Target, a bacterial Peptidase M15A C-terminal domain-containing protein: MAEKSTRLNDLPVAEHFRLREFECPCCHCVRLCPLLVELLEAVRAQWGKPVVISSGYRCPSHNKRVKGAARSLHLEGRAADVLVPFNEQPAVEVFARRAGFTQVIPYGRRNFMHLGIA

Starting design, a 93-residue minibinder: GLEFFVKSIEKRLEELEKEGVPGAKEQLEKFKKFSSYEKFKKNPIISKQKDKIKEKDGKPYVPLKLSFSDKGKYYSFELFNFISKEVAKEYLQ

Predicted starting complex, target first:
């Protein structure tokens, strides 16, 4: 029991988010701006559904591999790609801008959105 | 956000103290001082690196680093995020 919660550093960073949800998948490193998580909680509250992170921090190697922009906010822990069904993206866009995100990019039938803080 | 994260770390350290983990009480005291810096609130960065497993009193941990910069000076705090030896082996692979 004592070491169960320390496995792979599963630390809560908000009511509904844990640090590992934002890890780079290739190296498990993480950089995270706490404001990002605060805004994601606001989106979750308005949307009424769990916000699933598909991409958080990207290390330089991973960002290059996925052909991310050289100055991607994912490199700084200031962006998250979140799973949003195509038909719900217009509503979540409103929630995200209202919450304070400055980069809000829907990806249509790919069923995700990029949410970032410049 | 930041307030929740600070409370989350304090709770984690309090749990480690109740479990008898050496150094947890001292680290909680240091963290409260670190998190009280006004400049910490400006642009904290939370980071973890996979290949930086360290030991404290014979127990492996993966450091979770909190940092901020103010007028060119760098301030940091390292949390002892202890893990089992089995997890440490898996994490290094």
């Amino acid at each position: 029991m004592a070491e169960k919660s320390t496995r792979l550093n599963d630390l809560p960073v908000a009511e509904h988010f844990r640090l590992r949800e934002f890890e780079c998948p290739c190296c498990h490193c993480v950089r995270l701006c706490p404001l990002l998580v605060e805004l994601l909680e606001a989106v979750r509250a308005q949307w009424g559904k769990p916000v699933v992170i598909s991409s958080g921090y990207r290390c330089p190697s991973h960002n290059k591999r996925v052909k991310g922009a050289a100055r991607s906010l994912h490199l700084e822990g200031r962006a998250a790609d979140v799973l949003v069904p195509f038909n719900e993206q217009p509503a979540v866009e409103v929630f995200a801008r209202r919450a304070g995100f400055t980069q809000v990019i829907p990806y249509g039938r790919r069923n995700f959105m990029h949410l970032g803080i410049a | 956000g930041l307030e929740f994260f600070v409370k989350s770390i304090e709770k984690r350290l309090e749990e480690l103290e109740k479990e008898g983990v050496p150094g947890a009480k001292e680290q909680l005291e240091k963290f409260k001082k670190f998190s009280s810096y006004e400049k910490f609130k400006k642009n904290p960065i939370i980071s973890k690196q996979k290949d930086k497993i360290k030991e404290k009193d014979g127990k492996p941990y993966v450091p979770l680093k909190l940092s901020f910069s103010d007028k060119g000076k760098y301030y940091s705090f390292e949390l002892f995020n202890f893990i089992s030896k089995e997890v440490a082996k898996e994490y290094l692979q």

All structures and binding outcomes described here were predicted by computation rather than measured.

## Variant 1: F4N, F5M

The F4N/F5M variant's predicted affinity for the target decreased sharply. In the starting design's first helix, F4 lay against target P12, V13, A14 and E15, and F5 against target L11 and V13. The variant could not be placed reliably on the target. Losing both aromatic rings may have left this largely nonpolar patch poorly covered.

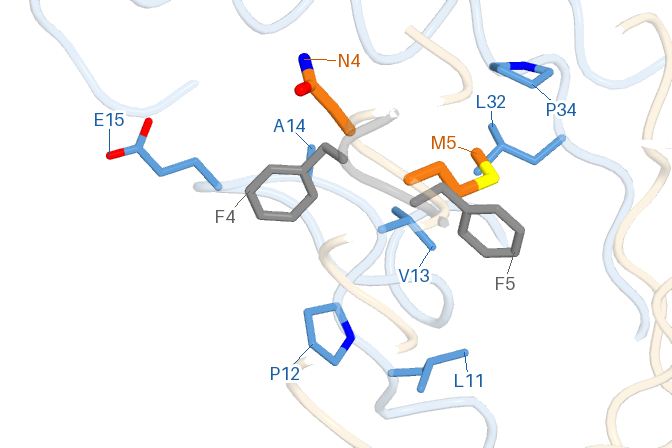
F4N and F5M, with old side chains in gray, new ones in orange, and target residues including L11 to E15 in blue. Only one of the repeated predictions is pictured each time, with dashes for its possible hydrogen bonds; the description keeps to bonds found in a majority of the models.

## Variant 2: F4K, S8A, K48T

On this prediction, F4K, S8A and K48T together made binding essentially no different. Binder position 4 lost its packing, A8 lacked serine's hydrogen bond to the target P12 backbone, and binder F5 left target L11. In the binder's first strand, K48 had only grazed target C29, whereas T48 packed against target V30 and hydrogen-bonded to its backbone. Gains along the strand may have offset losses along the helix.

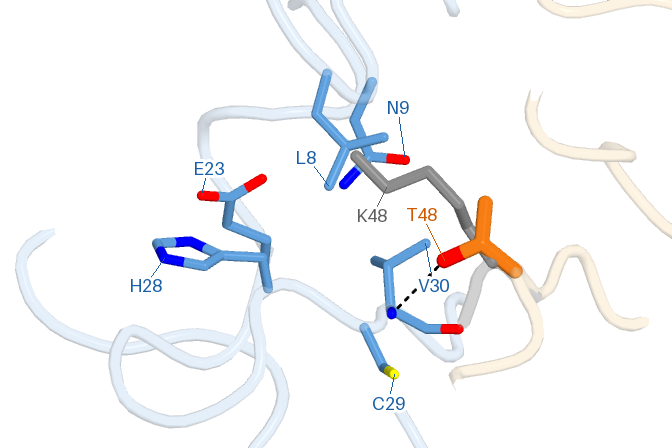
K48T with nearby target residues, including N9, C29 and V30.

## Variant 3: L79I

The modelled outcome of L79I was no real change in binding. L79, in the binder's fifth strand, had no persistent target contact, and I79 only brushed target L11, while binder F5 lost its contact with that residue. Exchanging similar hydrophobic side chains at the margin of the interface apparently mattered little.

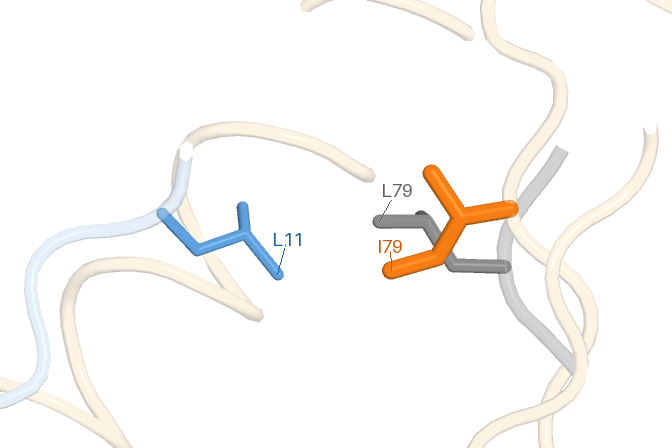
L79I beside target L11, with the old binder superimposed on the new pose.

## Variant 4: R12F, I45Q, F82Y

The R12F/I45Q/F82Y variant's affinity was estimated to be lower than that of the running best, and no dependable binding pose emerged. Binder R12, in the first helix, had hydrogen-bonded to the target D10 backbone and rested on target L11. Binder strand residue I45 had lightly touched target R31 and L32, while binder loop residue F82 had no stable contact. A phenylalanine side chain cannot donate a hydrogen bond, which may have contributed, but no mutation was isolated.

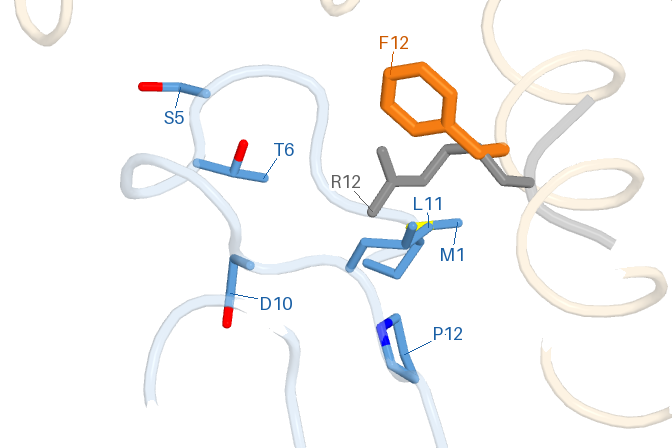
R12F with nearby target residues, including D10, L11 and P12.

## Variant 5: F4L, K50Y

With F4L and K50Y, predicted affinity was maintained. Binder L4 kept only the contact with target A14, and binder loop position 50 lost its marginal contact with target C27. Binder R12 lost its hydrogen bond to target D10, while binder Y91 gained one to the target L8 backbone, possibly in compensation.

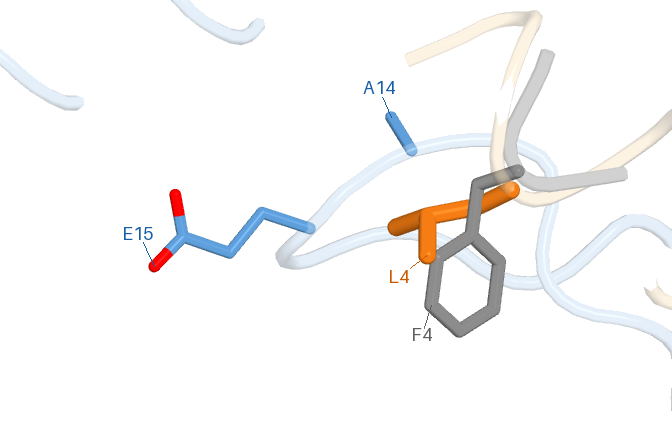
F4L beside target A14 and E15, with the old binder superimposed on the new pose.

## Variant 6: F5Y, Q49I

In the model, F5Y and Q49I left binding about the same. Binder Y5 covered target L11 and V13 as phenylalanine had, consistent with their similar rings. Binder loop residue Q49 had skimmed target C29, whereas I49 packed against target L8, a hydrophobic contact that brought no evident net benefit.

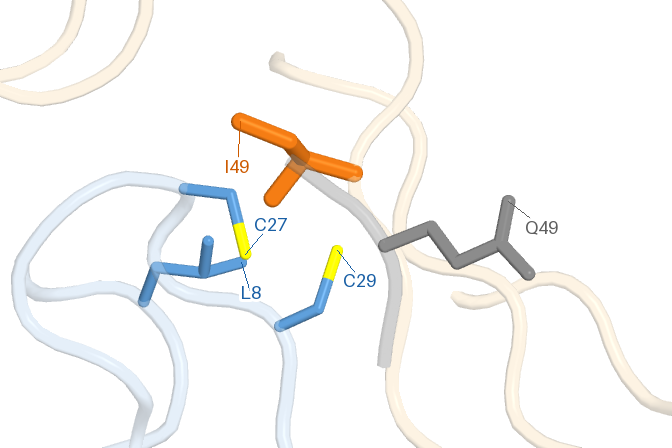
Q49I with target L8, C27 and C29.

## Variant 7: F4E, N81E

The computed outcome of F4E and N81E was a loss of binding strength, and the variant's position on the target was uncertain. Binder F4 had spanned target P12 to E15, while binder loop residue N81 had hardly reached target N9. A carboxylate near target E15 may have been unfavorable, which would fit the tolerance of lysine and leucine at position 4, although N81E could also have contributed.

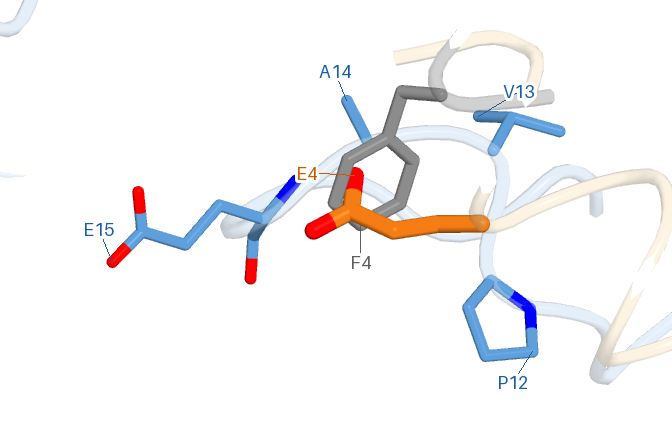
F4E with target P12, V13, A14 and E15.

## Variant 8: I46E, Y91Q

The I46E/Y91Q variant's affinity was estimated to be close to that of the running best. In the binder's first strand, I46 had only grazed target V30 and R31, whereas E46 packed against R31 and formed a salt bridge with it. In the binder's fourth helix, Q91 lost tyrosine's contact with target L8, and V87 gained one with target S5. These changes may have cancelled out. The starting design remained the running best.

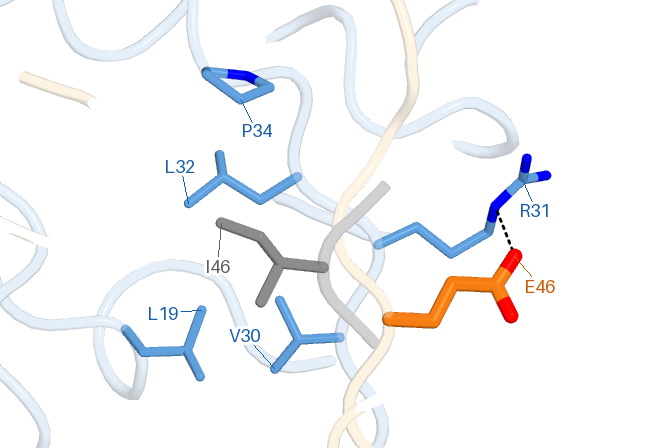
I46E with nearby target residues, including V30, R31 and L32.

## Variant 9: P44Y, S47T, K48T

The P44Y/S47T/K48T variant's predicted affinity increased, and it became the running best. Binder loop residue P44 had made glancing contact with target L32 to P34, whereas Y44 packed against P34. Binder position 47 loosened its contact with target V30, but T48 paired with the V30 backbone and hydrogen-bonded to target N9. Binder I45 settled against target R31 and C33, and binder I46 against target L32, although binder F5 left target L11.

Threonine favors extended backbones, so better pairing with the target strand was a plausible explanation. No mutation could be credited alone, and K48T had brought no net gain in variant 2.

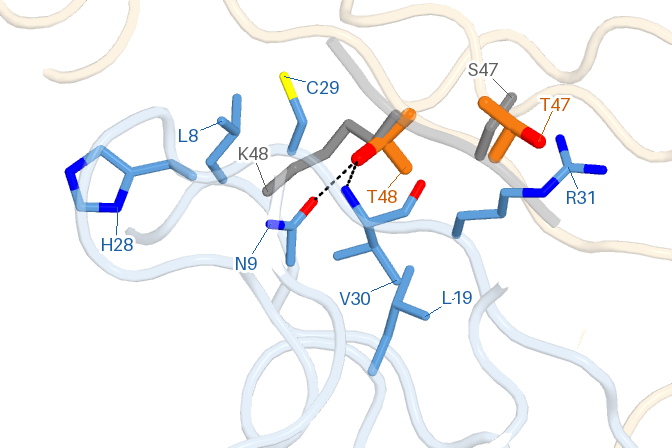
K48T and S47T with nearby target residues, including N9, V30 and R31.

## Variant 10: F5A

On this prediction, F5A made binding stronger, and it was carried forward. Alanine still reached target V13, while binder L2 gained packing against target P34, and binder S8 against target L11 and P12. Binder I46 lost its packing with target L32, and binder T48 lost a hydrogen bond to the target V30 backbone. Removing the bulky ring probably let the first helix sit closer to the target.

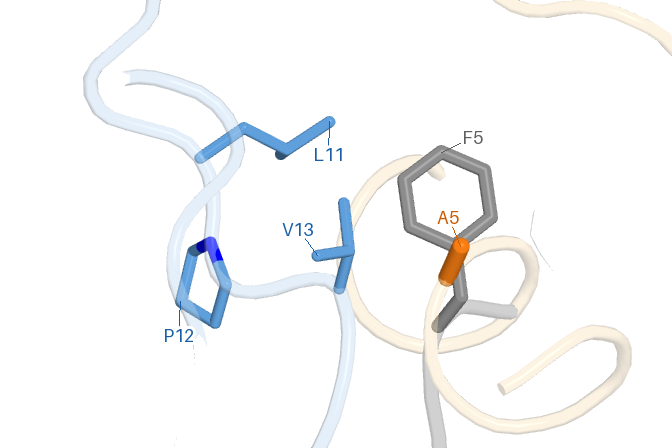
F5A with target L11, P12 and V13.

## Variant 11: F77L, L79I

The modelled outcome of F77L and L79I was a gain in binding, and both mutations were kept. Neither position, in the binder's fifth strand, contacted the target consistently before or after. Binder L2 gained a backbone hydrogen bond to target E38, suggesting an indirect effect through the binder's own packing. L79I alone had been neutral, but in the starting design, so the gain could not be assigned to F77L with certainty.

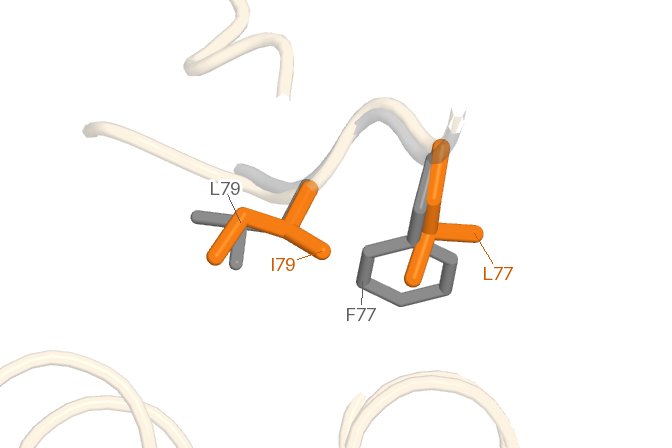
F77L and L79I, with no target residue near enough to be drawn.

## Variant 12: L2I, S8D, I46L

The L2I/S8D/I46L variant's affinity was estimated to be far lower than that of the running best. Binder position 2 lost its contacts with target P34, L35 and E38, position 8 lost those with target L11 and P12, and binder F4 came away from target P12 and V13. Binder L46 kept the backbone pairing with target L32 but lacked isoleucine's packing against target L19 and P34. Altered branching at positions 2 and 46 may have spoiled the fit, and a charged aspartate probably suited the nonpolar patch poorly.

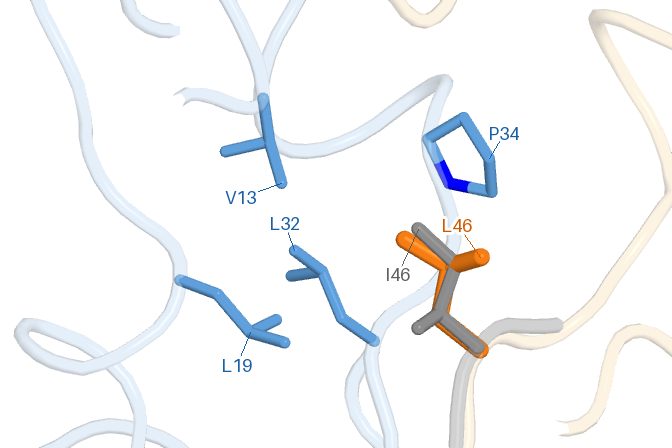
I46L with target V13, L19, L32 and P34.

## Variant 13: E19D, T48F

With E19D and T48F, predicted affinity decreased greatly. In the binder's first helix, D19 turned a faint contact with target K4 into packing and a salt bridge. Binder F48 kept the backbone pairing with target V30 and reached target L8, but lost the V30 packing and the hydrogen bond to target N9. Binder R12 left target L11, while binder A5 and T47 gained contacts with target P34 and R31, respectively. The new contacts may have failed to make up for losing a compact, polar residue at position 48, though the mutations were not separated.

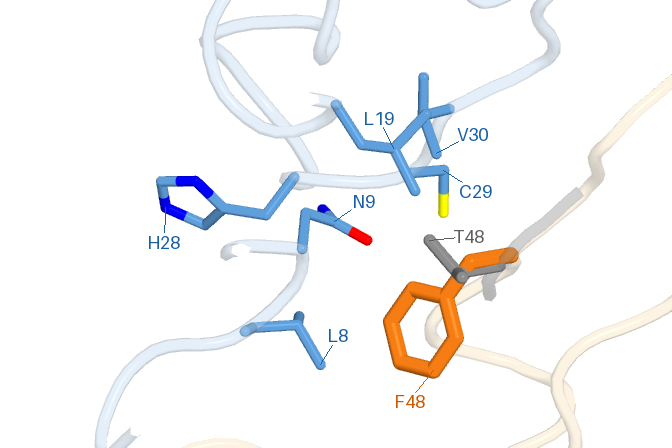
T48F with nearby target residues, including L8, N9 and V30.

## Variant 14: A5F

In the model, A5F made binding much weaker. The restored phenylalanine touched target V13 as alanine had, and binder I46 gained packing against target L32, but binder L2 lost its contacts with target P34, L35 and E38. This single reversal supported the inference that, in this design, a large residue at position 5 pushed the start of the helix off the target.

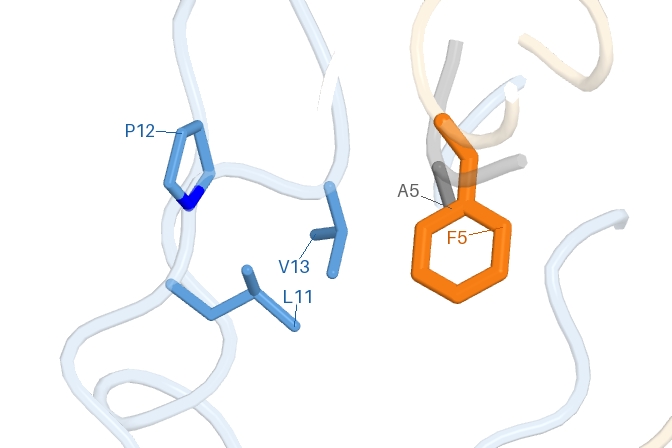
A5F with target L11, P12 and V13.

## Variant 15: E15R, T48D, V62M

The computed outcome of E15R, T48D and V62M was a loss of binding strength. Binder helix position 15 had no lasting target contact with either side chain, and binder loop residue M62 lay against target L8 as valine had. Binder D48 retained threonine's contacts, adding packing against target C29 and further hydrogen bonding to the target V30 backbone. The contacts did not explain the decline.

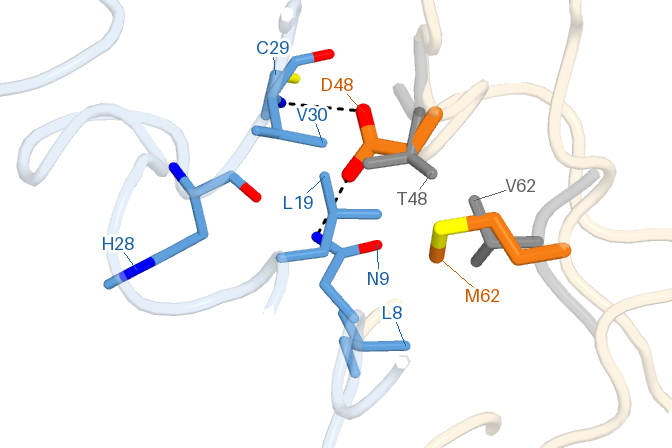
T48D and V62M with nearby target residues, including L8, N9, C29 and V30.

## Variant 16: I9W, E19W

The I9W/E19W variant's affinity was estimated to be far below that of the running best. In the binder's first helix, W9 exchanged isoleucine's packing against target L11 for a hydrogen bond to the target P12 backbone, and W19 lost the slight contact with target K4. Binder L2 also left target L35 and E38, and binder F4 left target P12. Tryptophan's bulk at position 9 may have displaced the helix, although an effect of E19W could not be excluded.

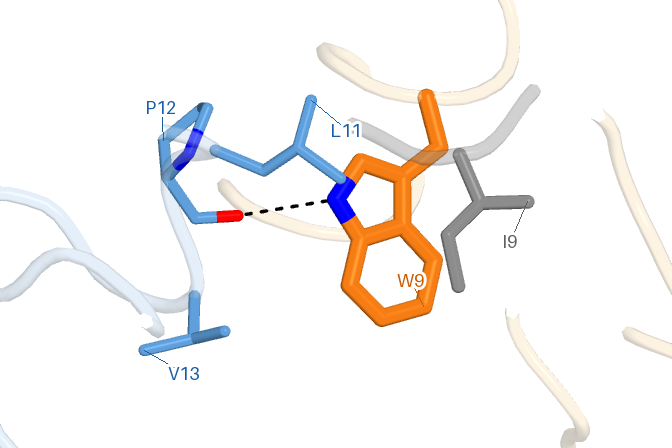
I9W with target L11, P12 and V13.

## Variant 17: Y44M

The Y44M variant's predicted affinity decreased. Binder Y44 had rested on target P34, whereas methionine only brushed target L32, C33 and P34. Binder L2 lost its hydrogen bond to target E38, although binder S84 gained backbone pairing with target S5. A flat aromatic ring probably matched the proline better than a flexible chain did.

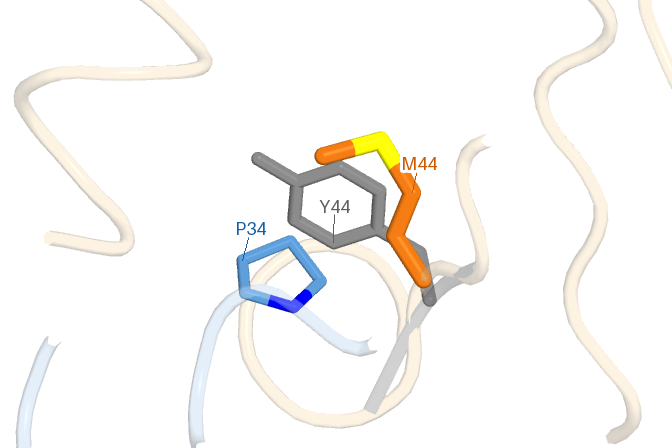
Y44M with target P34.

## Final design

The best design was variant 11, which carried F5A, P44Y, S47T, K48T, F77L and L79I. It was predicted to bind far better than the starting design, and its interface was modelled with confidence.

Final sequence: GLEFAVKSIEKRLEELEKEGVPGAKEQLEKFKKFSSYEKFKKNYIITTQKDKIKEKDGKPYVPLKLSFSDKGKYYSLEIFNFISKEVAKEYLQ

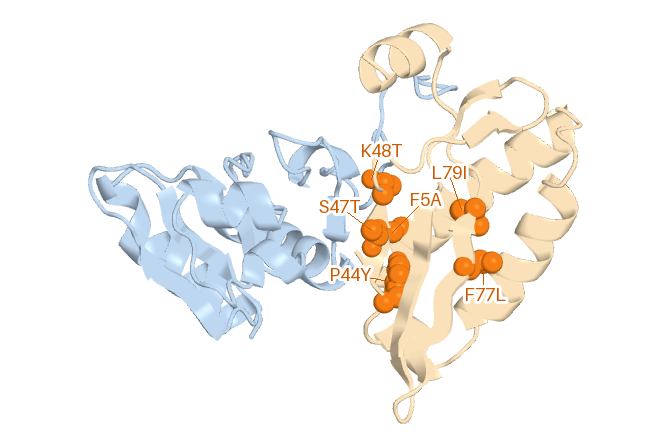
The whole final complex, with the target in pale blue, the binder in pale orange and side chains that differ from the start as orange spheres.

## What the target wants from a binder

The predictions favored a helix lying close against target L11 to E15. The clearest requirement was a small side chain, alanine, at binder position 5, facing target V13. Around it, the best design used hydrophobic L2 against target P34 and L35, F4 across target P12 to E15, and I9 against target L11. Binder S8 and R12 supplied hydrogen bonds to the target backbone.

The predictions also favored a strand paired with target V30 to L32. The binder's β-branched I45 and I46 provided hydrophobic packing, its compact, polar T48 reached target N9, and its aromatic Y44 covered target P34. Binder V62 and Y91 added packing against target L8, while L77 and I79 together appeared to help indirectly.

Single mutations argued against phenylalanine at binder position 5 and methionine at 44 in the final design. Combined mutations argued, less specifically, against asparagine or glutamate at 4, aspartate at 8, tryptophan at 9, phenylalanine at 12, altered branching at 2 or 46, and replacement of E19 or T48. Added salt bridges or hydrogen bonds did not ensure a predicted gain, and the favored designs kept both the helix and the strand seated on the target.